Biochemist: This site on the CheX-like domain protein from Paenibacillus poses a mixed chemical problem: an exposed strand edge needs hydrogen-bond partners, while nonpolar side chains sit among acidic and basic ones. How does a 64-residue minibinder satisfy both?

The target is: MKHIEANHLNTVLAGIEKVLVTHLGTTFRAGVPSIEQPYVNTENVSVMVGMTGDLRGEIILSMDDEVLKGIVSTMFGFRVDVMDDMGWSAFSEFGNWVGAACCTAFHEQELNTNITPPVIHEGKGSLRTSSKFVSIPVYTGELTIMAHISLGE

The starting binder is: MKIEEIELTRSGDRMRLKIKFDGQTFRMFAPVDQKDLFIEALEREPKLANGSKFDLEEVKKVLQ

Folding the sequences together gives this model.
């Protein structure tokens, strides 16, 4: 059985924390992790960031529309009620921030990684993966982001 | 195959690729001169649970 290493999981959580706390000025608390089979259930919106190099796999951040608009509103400094191309572009950059923060944290551990361009998915459903995922709720205030992580050497 | 819509649009200094597929929407952004990054991203996992895959040749035609 292939296990996601606790160090890789903790490093990704640190990257997410840096984005939420440092870039967005909010709070971070990780909930209880669970192991997902080859299907990951998504909320209405997800951003998927691939990782390559010394570690390979993906990081998926899934959320409902309220959380999405909250992130984008925070990035803009004003309330966003309806998503447009600027809003979606900002959400793509949120994915890039998370991926970059994770790569920086891995580099500090002598693991050289890169990210692929984020893919934004809209639609509640299930995503199939070739590997098992660890799923962790990430709380920021009263809002929840589901982090789905599959990384290995 | 059920690609319903493929849109490639310039948004400032970025290109946006939007794909509607099987009632779902996928969006990606890349620098204006690096559209090849869209294919790299679309070849990533995970895939839709029903086993459906994009017809990447149709996407590649739009990117040309």
């Amino acid at each position: 059985m292939k296990h996601i290493e606790a160090n890789h999981l903790n490093t990704v959580l640190a990257g997410i924390e840096k984005v939420l706390v440092t870039h967005l000025g909010t709070t971070f608390r990780a909930g209880v992790p669970s192991i997902e089979q080859p299907y990951v259930n998504t909320e209405n919106v997800s951003v998927m960031v691939g990782m390559t190099g010394d570690l390979r796999g993906e990081i998926i951040l899934s959320m409902d529309d309220e959380v999405l608009k909250g992130i984008v509103s925070t990035m803009f400094g004003f309330r966003v009620d309806v998503m447009d191309d600027m809003g979606w572009s900002a959400f793509s950059e949120f994915g890039n921030w998370v991926g970059a923060a994770c790569c920086t944290a891995f580099h500090e551990q002598e693991l050289n990684t890169n990210i692929t361009p984020p893919v934004i998915h809209e639609g509640k459903g299930s995503l199939r993966t070739s590997s098992k995922f660890v799923s962790i709720p990430v709380y920021t205030g009263e809002l929840t982001i589901m982090a789905h992580i599959s990384l290995g050497e | 195959m059920k690609i319903e819509e493929i849109e490639l649009t310039r948004s400032g200094d970025r290109m946006r690729l939007k794909i509607k597929f099987d009632g779902q929407t996928f969006r990606m952004f890349a620098p204006v001169d690096q559209k090849d990054l869209f294919i790299e991203a679309l070849e990533r996992e995970p895939k839709l649970a029903n086993g459906s895959k994009f017809d990447l040749e149709e996407v590649k035609k739009v990117l040309q």

Structural biologist: All structures and outcomes here come from a prediction model, with nothing measured in a lab. The binder's third strand pairs with target I120 and E122, its first helix covers target T116 and P117, and the following loop pairs with target S126 and R128.

Biochemist: Take K47->H in that loop, where the lysine's backbone bonds to target R128.

Structural biologist: The score is essentially unchanged, so the start remains the working design. H47 only grazes target L127, R128 and T129, suggesting that the backbone bond is dispensable in this setting.

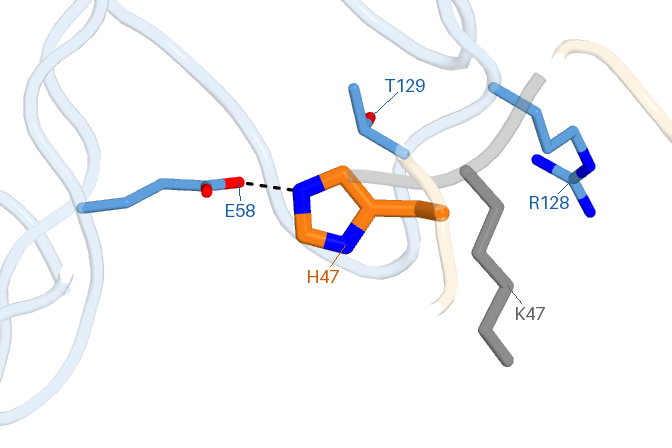
K47->H near target E58, R128 and T129, with the old side chain gray, the new one orange and target residues blue. Each close-up shows one of several predicted models, with close polar atoms joined by dashes; some don't hold up in repeat predictions, and the text doesn't count them.

Biochemist: What about R16->I, E40->W and G51->A? R16, on the second strand, forms a salt bridge with target D85; helical E40 rests on target T116; and loop residue G51 brushes target R128.

Structural biologist: Predicted binding is weaker. I16 touches D85 without pairing charges, W40 covers T116 and P117, and A51 has no lasting contact. The binder's loop also changes partners. The added aromatic surface doesn't rescue the combination, but no single substitution can be blamed.

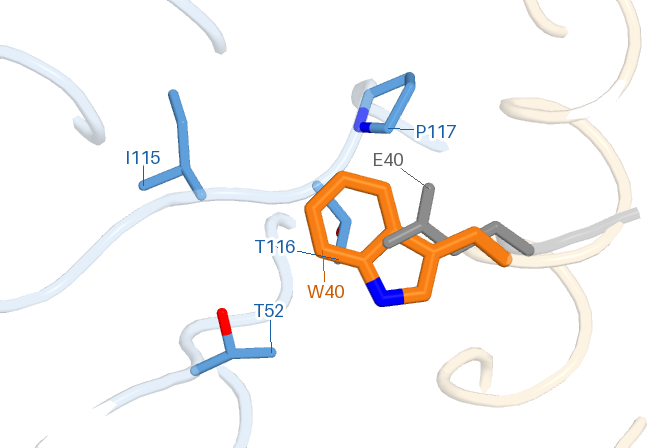
E40->W beside target T52, I115, T116 and P117.

Biochemist: And E45->N? This loop glutamate hardly reaches target E58 and S130.

Structural biologist: It scores level with the working design. N45 lies just within reach of target M48 and V119, so one marginal set of contacts replaces another.

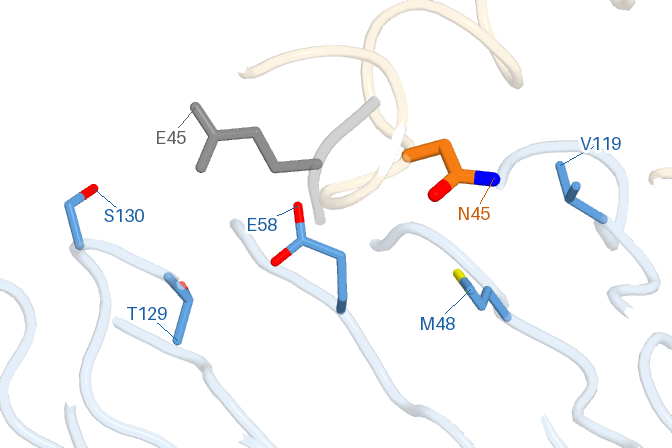
E45->N among target M48, E58, V119, T129 and S130.

Biochemist: Consider Q24->V, K47->E and L48->M. Q24, on the third strand, packs against and hydrogen-bonds to target H121. K47 has its backbone bond to target R128, and L48 skims target S126 through R128.

Structural biologist: That gives a large predicted gain and becomes the working design. V24 still lies against H121, E47 adds a salt bridge to R128 while keeping the backbone bond, and binder M48 stays peripheral. Binder E45 now packs on target V119 and H121 and hydrogen-bonds to the histidine. Better charge matching and a reseated loop may both help, though the substitutions aren't separated.

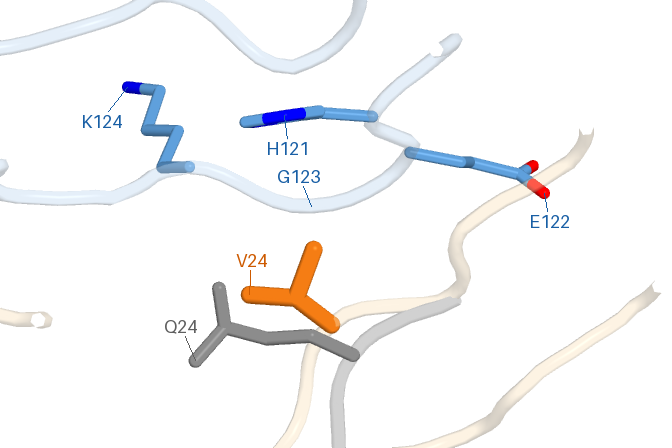
Q24->V beside target H121, E122, G123 and K124.

Biochemist: From there, how do the loop substitutions E45->A, A49->N and S52->N fare? E45 contacts target M48, V119 and H121. A49 sits against target Y39 and S126, bonding to the S126 backbone, while S52 has no regular partner.

Structural biologist: The calculation disfavors them. A45 scarcely reaches target M48, N49 only brushes target L127, and N52 stays unengaged. The salt bridge from binder E47 disappears too. The loop probably loosens, with positions 45 and 49 both under suspicion.

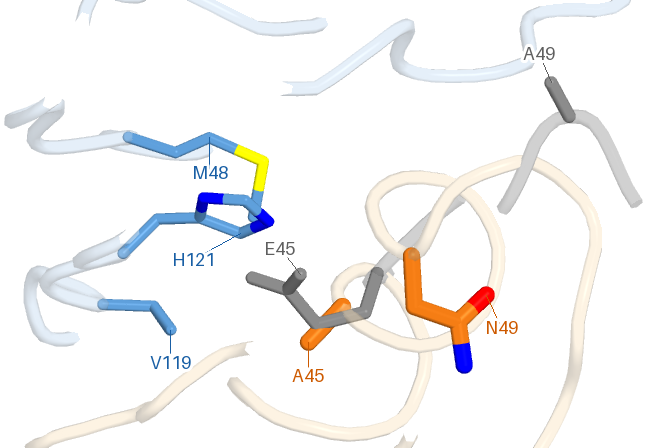
A49->N and E45->A near target M48, V119 and H121, with the old binder laid onto the new pose.

Biochemist: Suppose we take R14->N, P46->D and A49->M. R14, on the second strand, pairs with target E93; P46 nestles against target M48 and L127; and A49 lies on target Y39 and S126.

Structural biologist: This design scores below the working design. N14 and D46 hold no steady contacts, and M49 lies instead on target M48, L127 and T129. Binder E47 loses both its backbone bond and its salt bridge to R128. A charge replacing proline on a nonpolar patch, or bulk replacing alanine, could displace the loop, and the lost E93 pairing may also count.

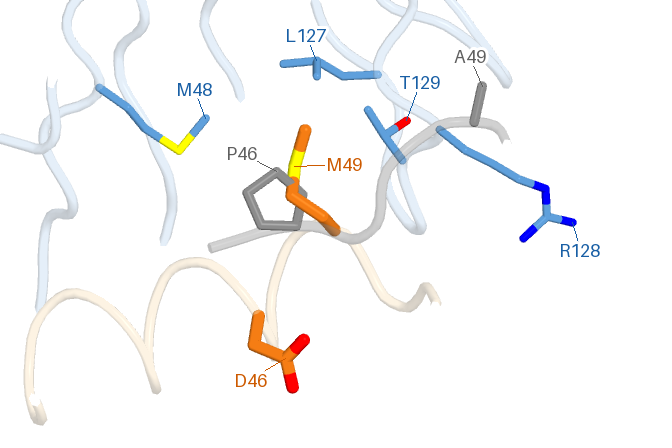
A49->M and P46->D near target M48, L127, R128 and T129, with the old binder laid onto the new pose.

Biochemist: What of F29->M, R44->I and E45->D? Strand residue F29 lies on target helix residues W88, S89 and S92. Helical R44 touches target G50 and T116, close to the like charge of target R56, and E45 contacts target M48, V119 and H121.

Structural biologist: The result is a predicted loss. M29 retains only S89, I44 packs against target M48, G50 and E58, and D45 keeps the H121 hydrogen bond with less packing. Binder R16 also loses its salt bridge. Reduced coverage of the target helix may outweigh any relief of repulsion, but these changes are entangled.

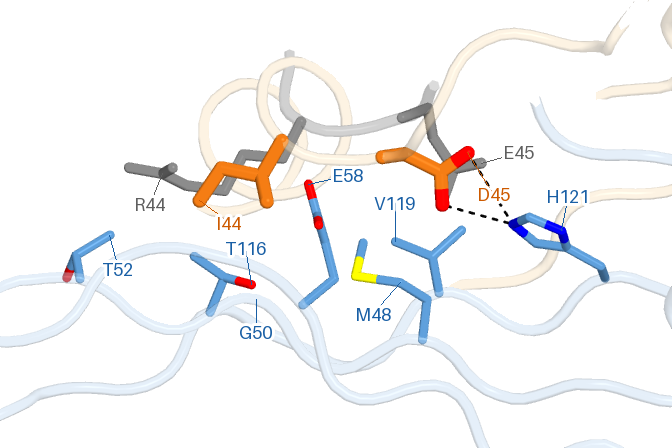
R44->I and E45->D among target M48, G50, T52, E58, T116, V119 and H121.

Biochemist: How about F26->Y, R27->Y and E47->R? On the third strand, F26 covers target V119 and H121, while R27 lies on W88, bonds to the I120 backbone and pairs with E122. E47 holds target R128.

Structural biologist: The calculation has no real preference, so the working design stays. Y26 covers the same residues. Y27 keeps W88 and the backbone bond, packs on I120 and hydrogen-bonds to E122. R47 keeps only its backbone bond. Neither lost salt bridge seems essential, although the tyrosines might be compensating.

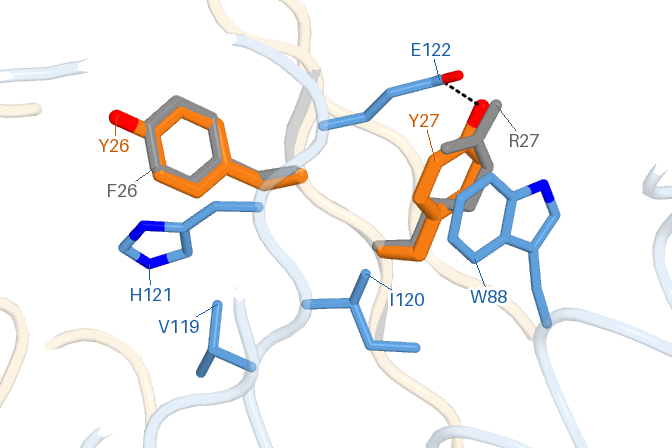
R27->Y and F26->Y against target W88, V119, I120, H121 and E122.

Biochemist: What does N50->V do? This loop asparagine has no consistent contact with the target.

Structural biologist: Predicted binding is far weaker. Valine has no steady contact either, so the interface doesn't explain it. Asparagine readily adopts turn conformations that branched valine resists, and it may shape the loop.

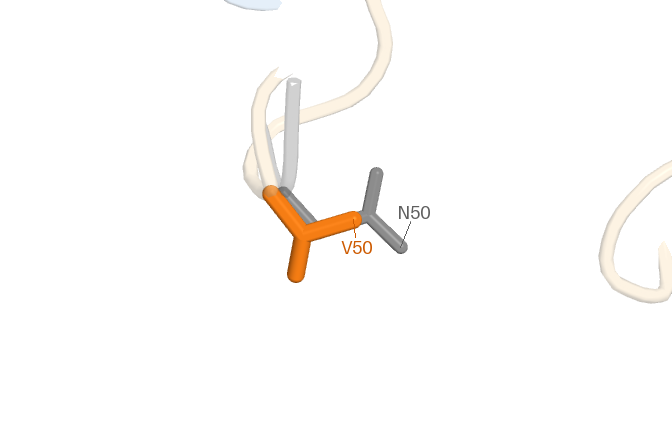
N50->V, with no target residue close enough to be drawn.

Biochemist: And F29->M alone, replacing the ring that lies on target W88, S89 and S92?

Structural biologist: It is inferior by the score. M29 touches only S92, and binder R14 loses its salt bridge to target E93, though binder R16 gains a hydrogen bond to S89. Both designs with methionine here lose the W88 contact, suggesting that a broad, flat ring suits this helix face better than a flexible chain.

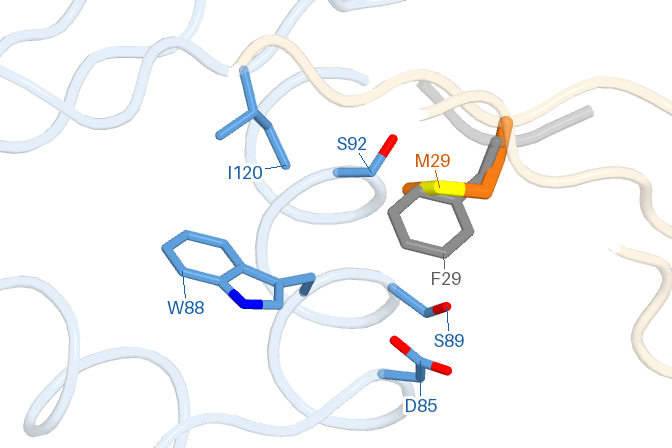
F29->M near target D85, W88, S89, S92 and I120.

Biochemist: Then R16->S, at the arginine that packs and pairs with target D85?

Structural biologist: Predicted binding is about the same. S16 has no stable partner, while binder R27 picks up packing on target I120. The D85 salt bridge looks optional, perhaps because water competes for it, which makes its loss a less likely explanation for the earlier design containing R16->I.

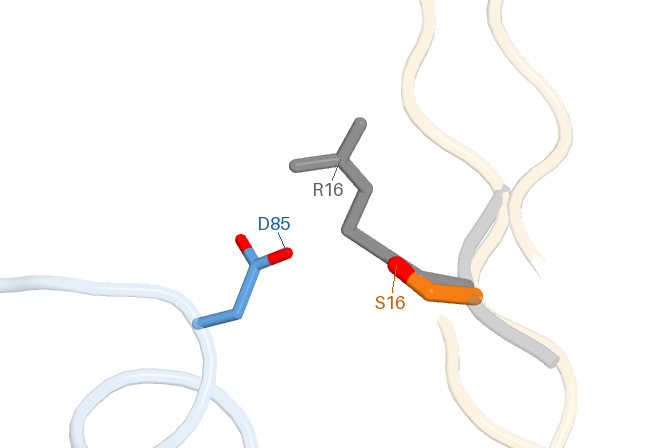
R16->S opposite target D85.

Biochemist: What happens with F38->M? That helix phenylalanine makes no sustained target contact.

Structural biologist: It scores above the working design and takes its place. M38 only grazes target P117, but binder M28 now packs on P117 and binder L42 on target V119. Binder A41 leaves P117, and binder R44 leaves T116. The benefit is probably indirect, with a slimmer side chain letting the helix and strand settle differently.

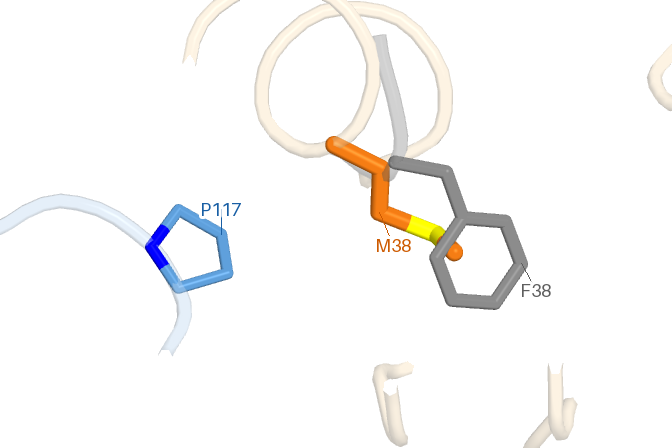
F38->M near target P117.

Biochemist: On that background, what about F26->L, where the ring covers target V119 and H121?

Structural biologist: This one is disfavored by the calculation. L26 touches both residues, but its neighbors let go: binder V24 loses target H121, L42 loses target V119, and E45 loses target M48. Since tyrosine was tolerated in combination, an aromatic ring may be what organizes this cluster.

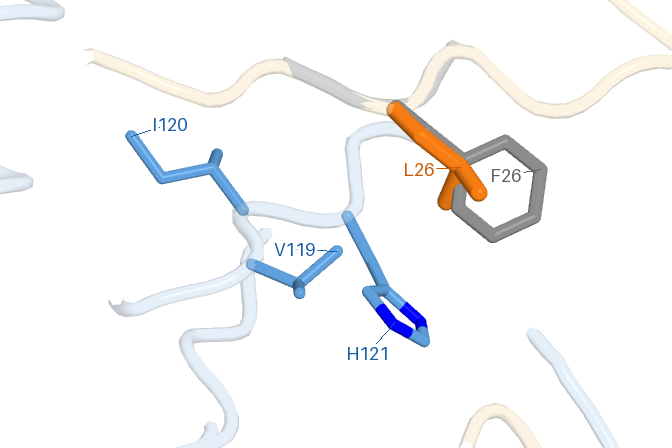
F26->L against target V119, I120 and H121.

Biochemist: How does N50->V fare with M38 present? The asparagine now just brushes target R128.

Structural biologist: There is again a large predicted loss. V50 brushes R128 similarly, so contacts still offer no explanation. Seeing this in both backgrounds supports a role in the loop's own conformation.

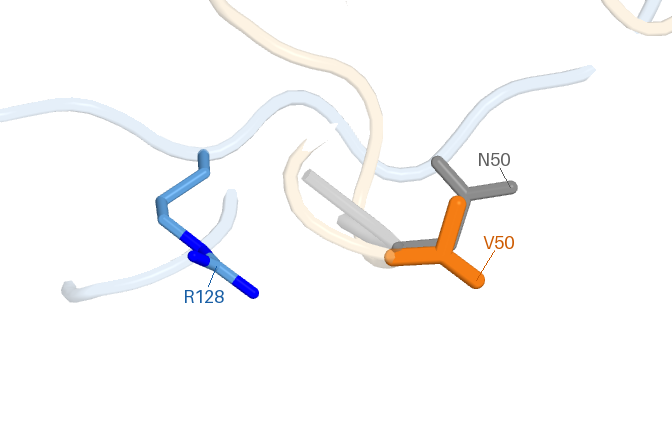
N50->V near target R128.

Biochemist: And L37->E, at the helix leucine resting on target P117?

Structural biologist: The score holds steady, and the substitution isn't kept. E37 also rests on P117, presumably using its methylene groups while the carboxylate faces water.

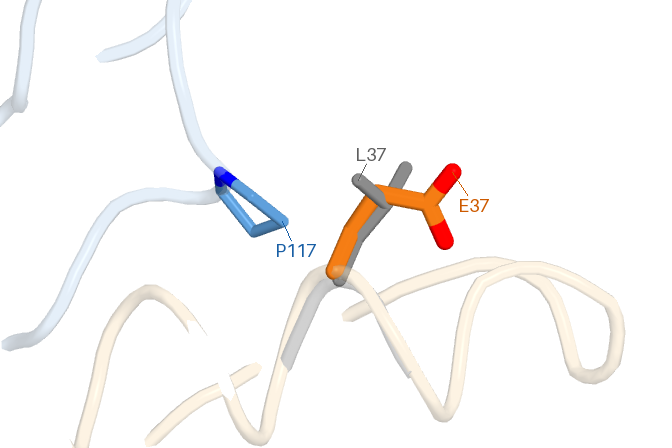
L37->E beside target P117.

Biochemist: What about I6->V, on the first strand and without a steady target contact?

Structural biologist: Predicted binding hardly moves, so I6 stays. V6 is likewise off the interface, and although binder E45 loses its packing on target M48, trimming a methyl group here seems tolerated.

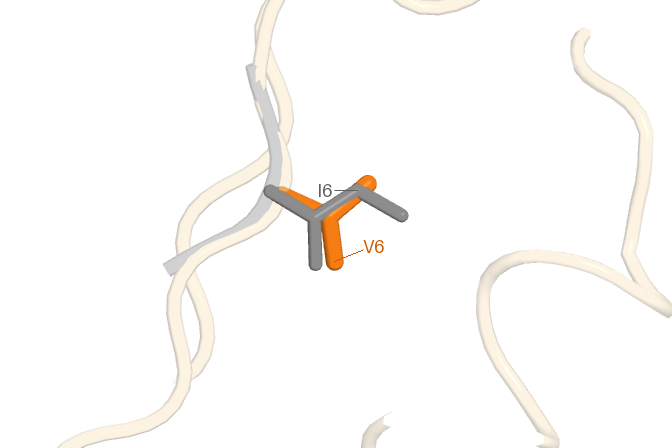
I6->V, with no target residue near enough to be drawn.

Biochemist: Which design is best overall?

Structural biologist: The one carrying Q24->V, F38->M, K47->E and L48->M. Its predicted binding is far stronger than the start's, and its interface is modelled with confidence.

Its sequence is: MKIEEIELTRSGDRMRLKIKFDGVTFRMFAPVDQKDLMIEALEREPEMANGSKFDLEEVKKVLQ

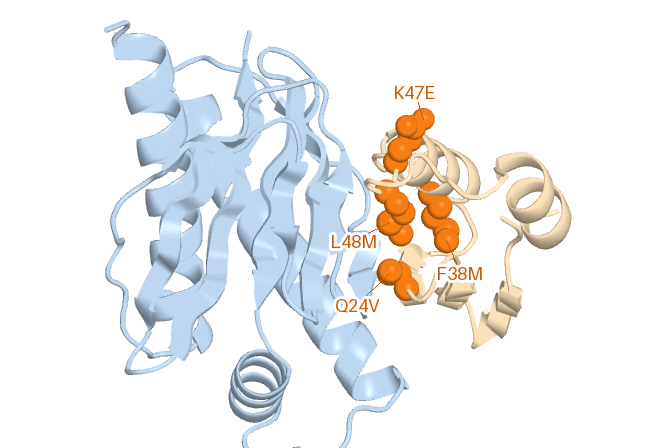
The whole final complex, with the target pale blue, the binder pale orange and side chains that differ from the start as orange spheres.

Biochemist: So what does this target want from a binder?

Structural biologist: The predictions favor backbone pairing from binder T25 and R27 to target E122 and I120, flanked by aromatic rings: position 26 over target V119 and H121, and position 29 against target W88, S89 and S92. Nonpolar binder M28 and L42 cover target P117 and V119, apparently helped by methionine at 38.

In the loop, they favor binder E45 against target H121, P46 on target M48 and L127, a small A49 at target S126, and E47 pairing with target R128. Those preferences, like V24 and binder M48, rest on combined substitutions. Binder positions 16 and 37 look permissive, and 27 and 47 accept other side chains in combination. The calculation argues against leucine at 26, methionine at 29 and especially valine in place of N50, even though that residue hardly meets the target.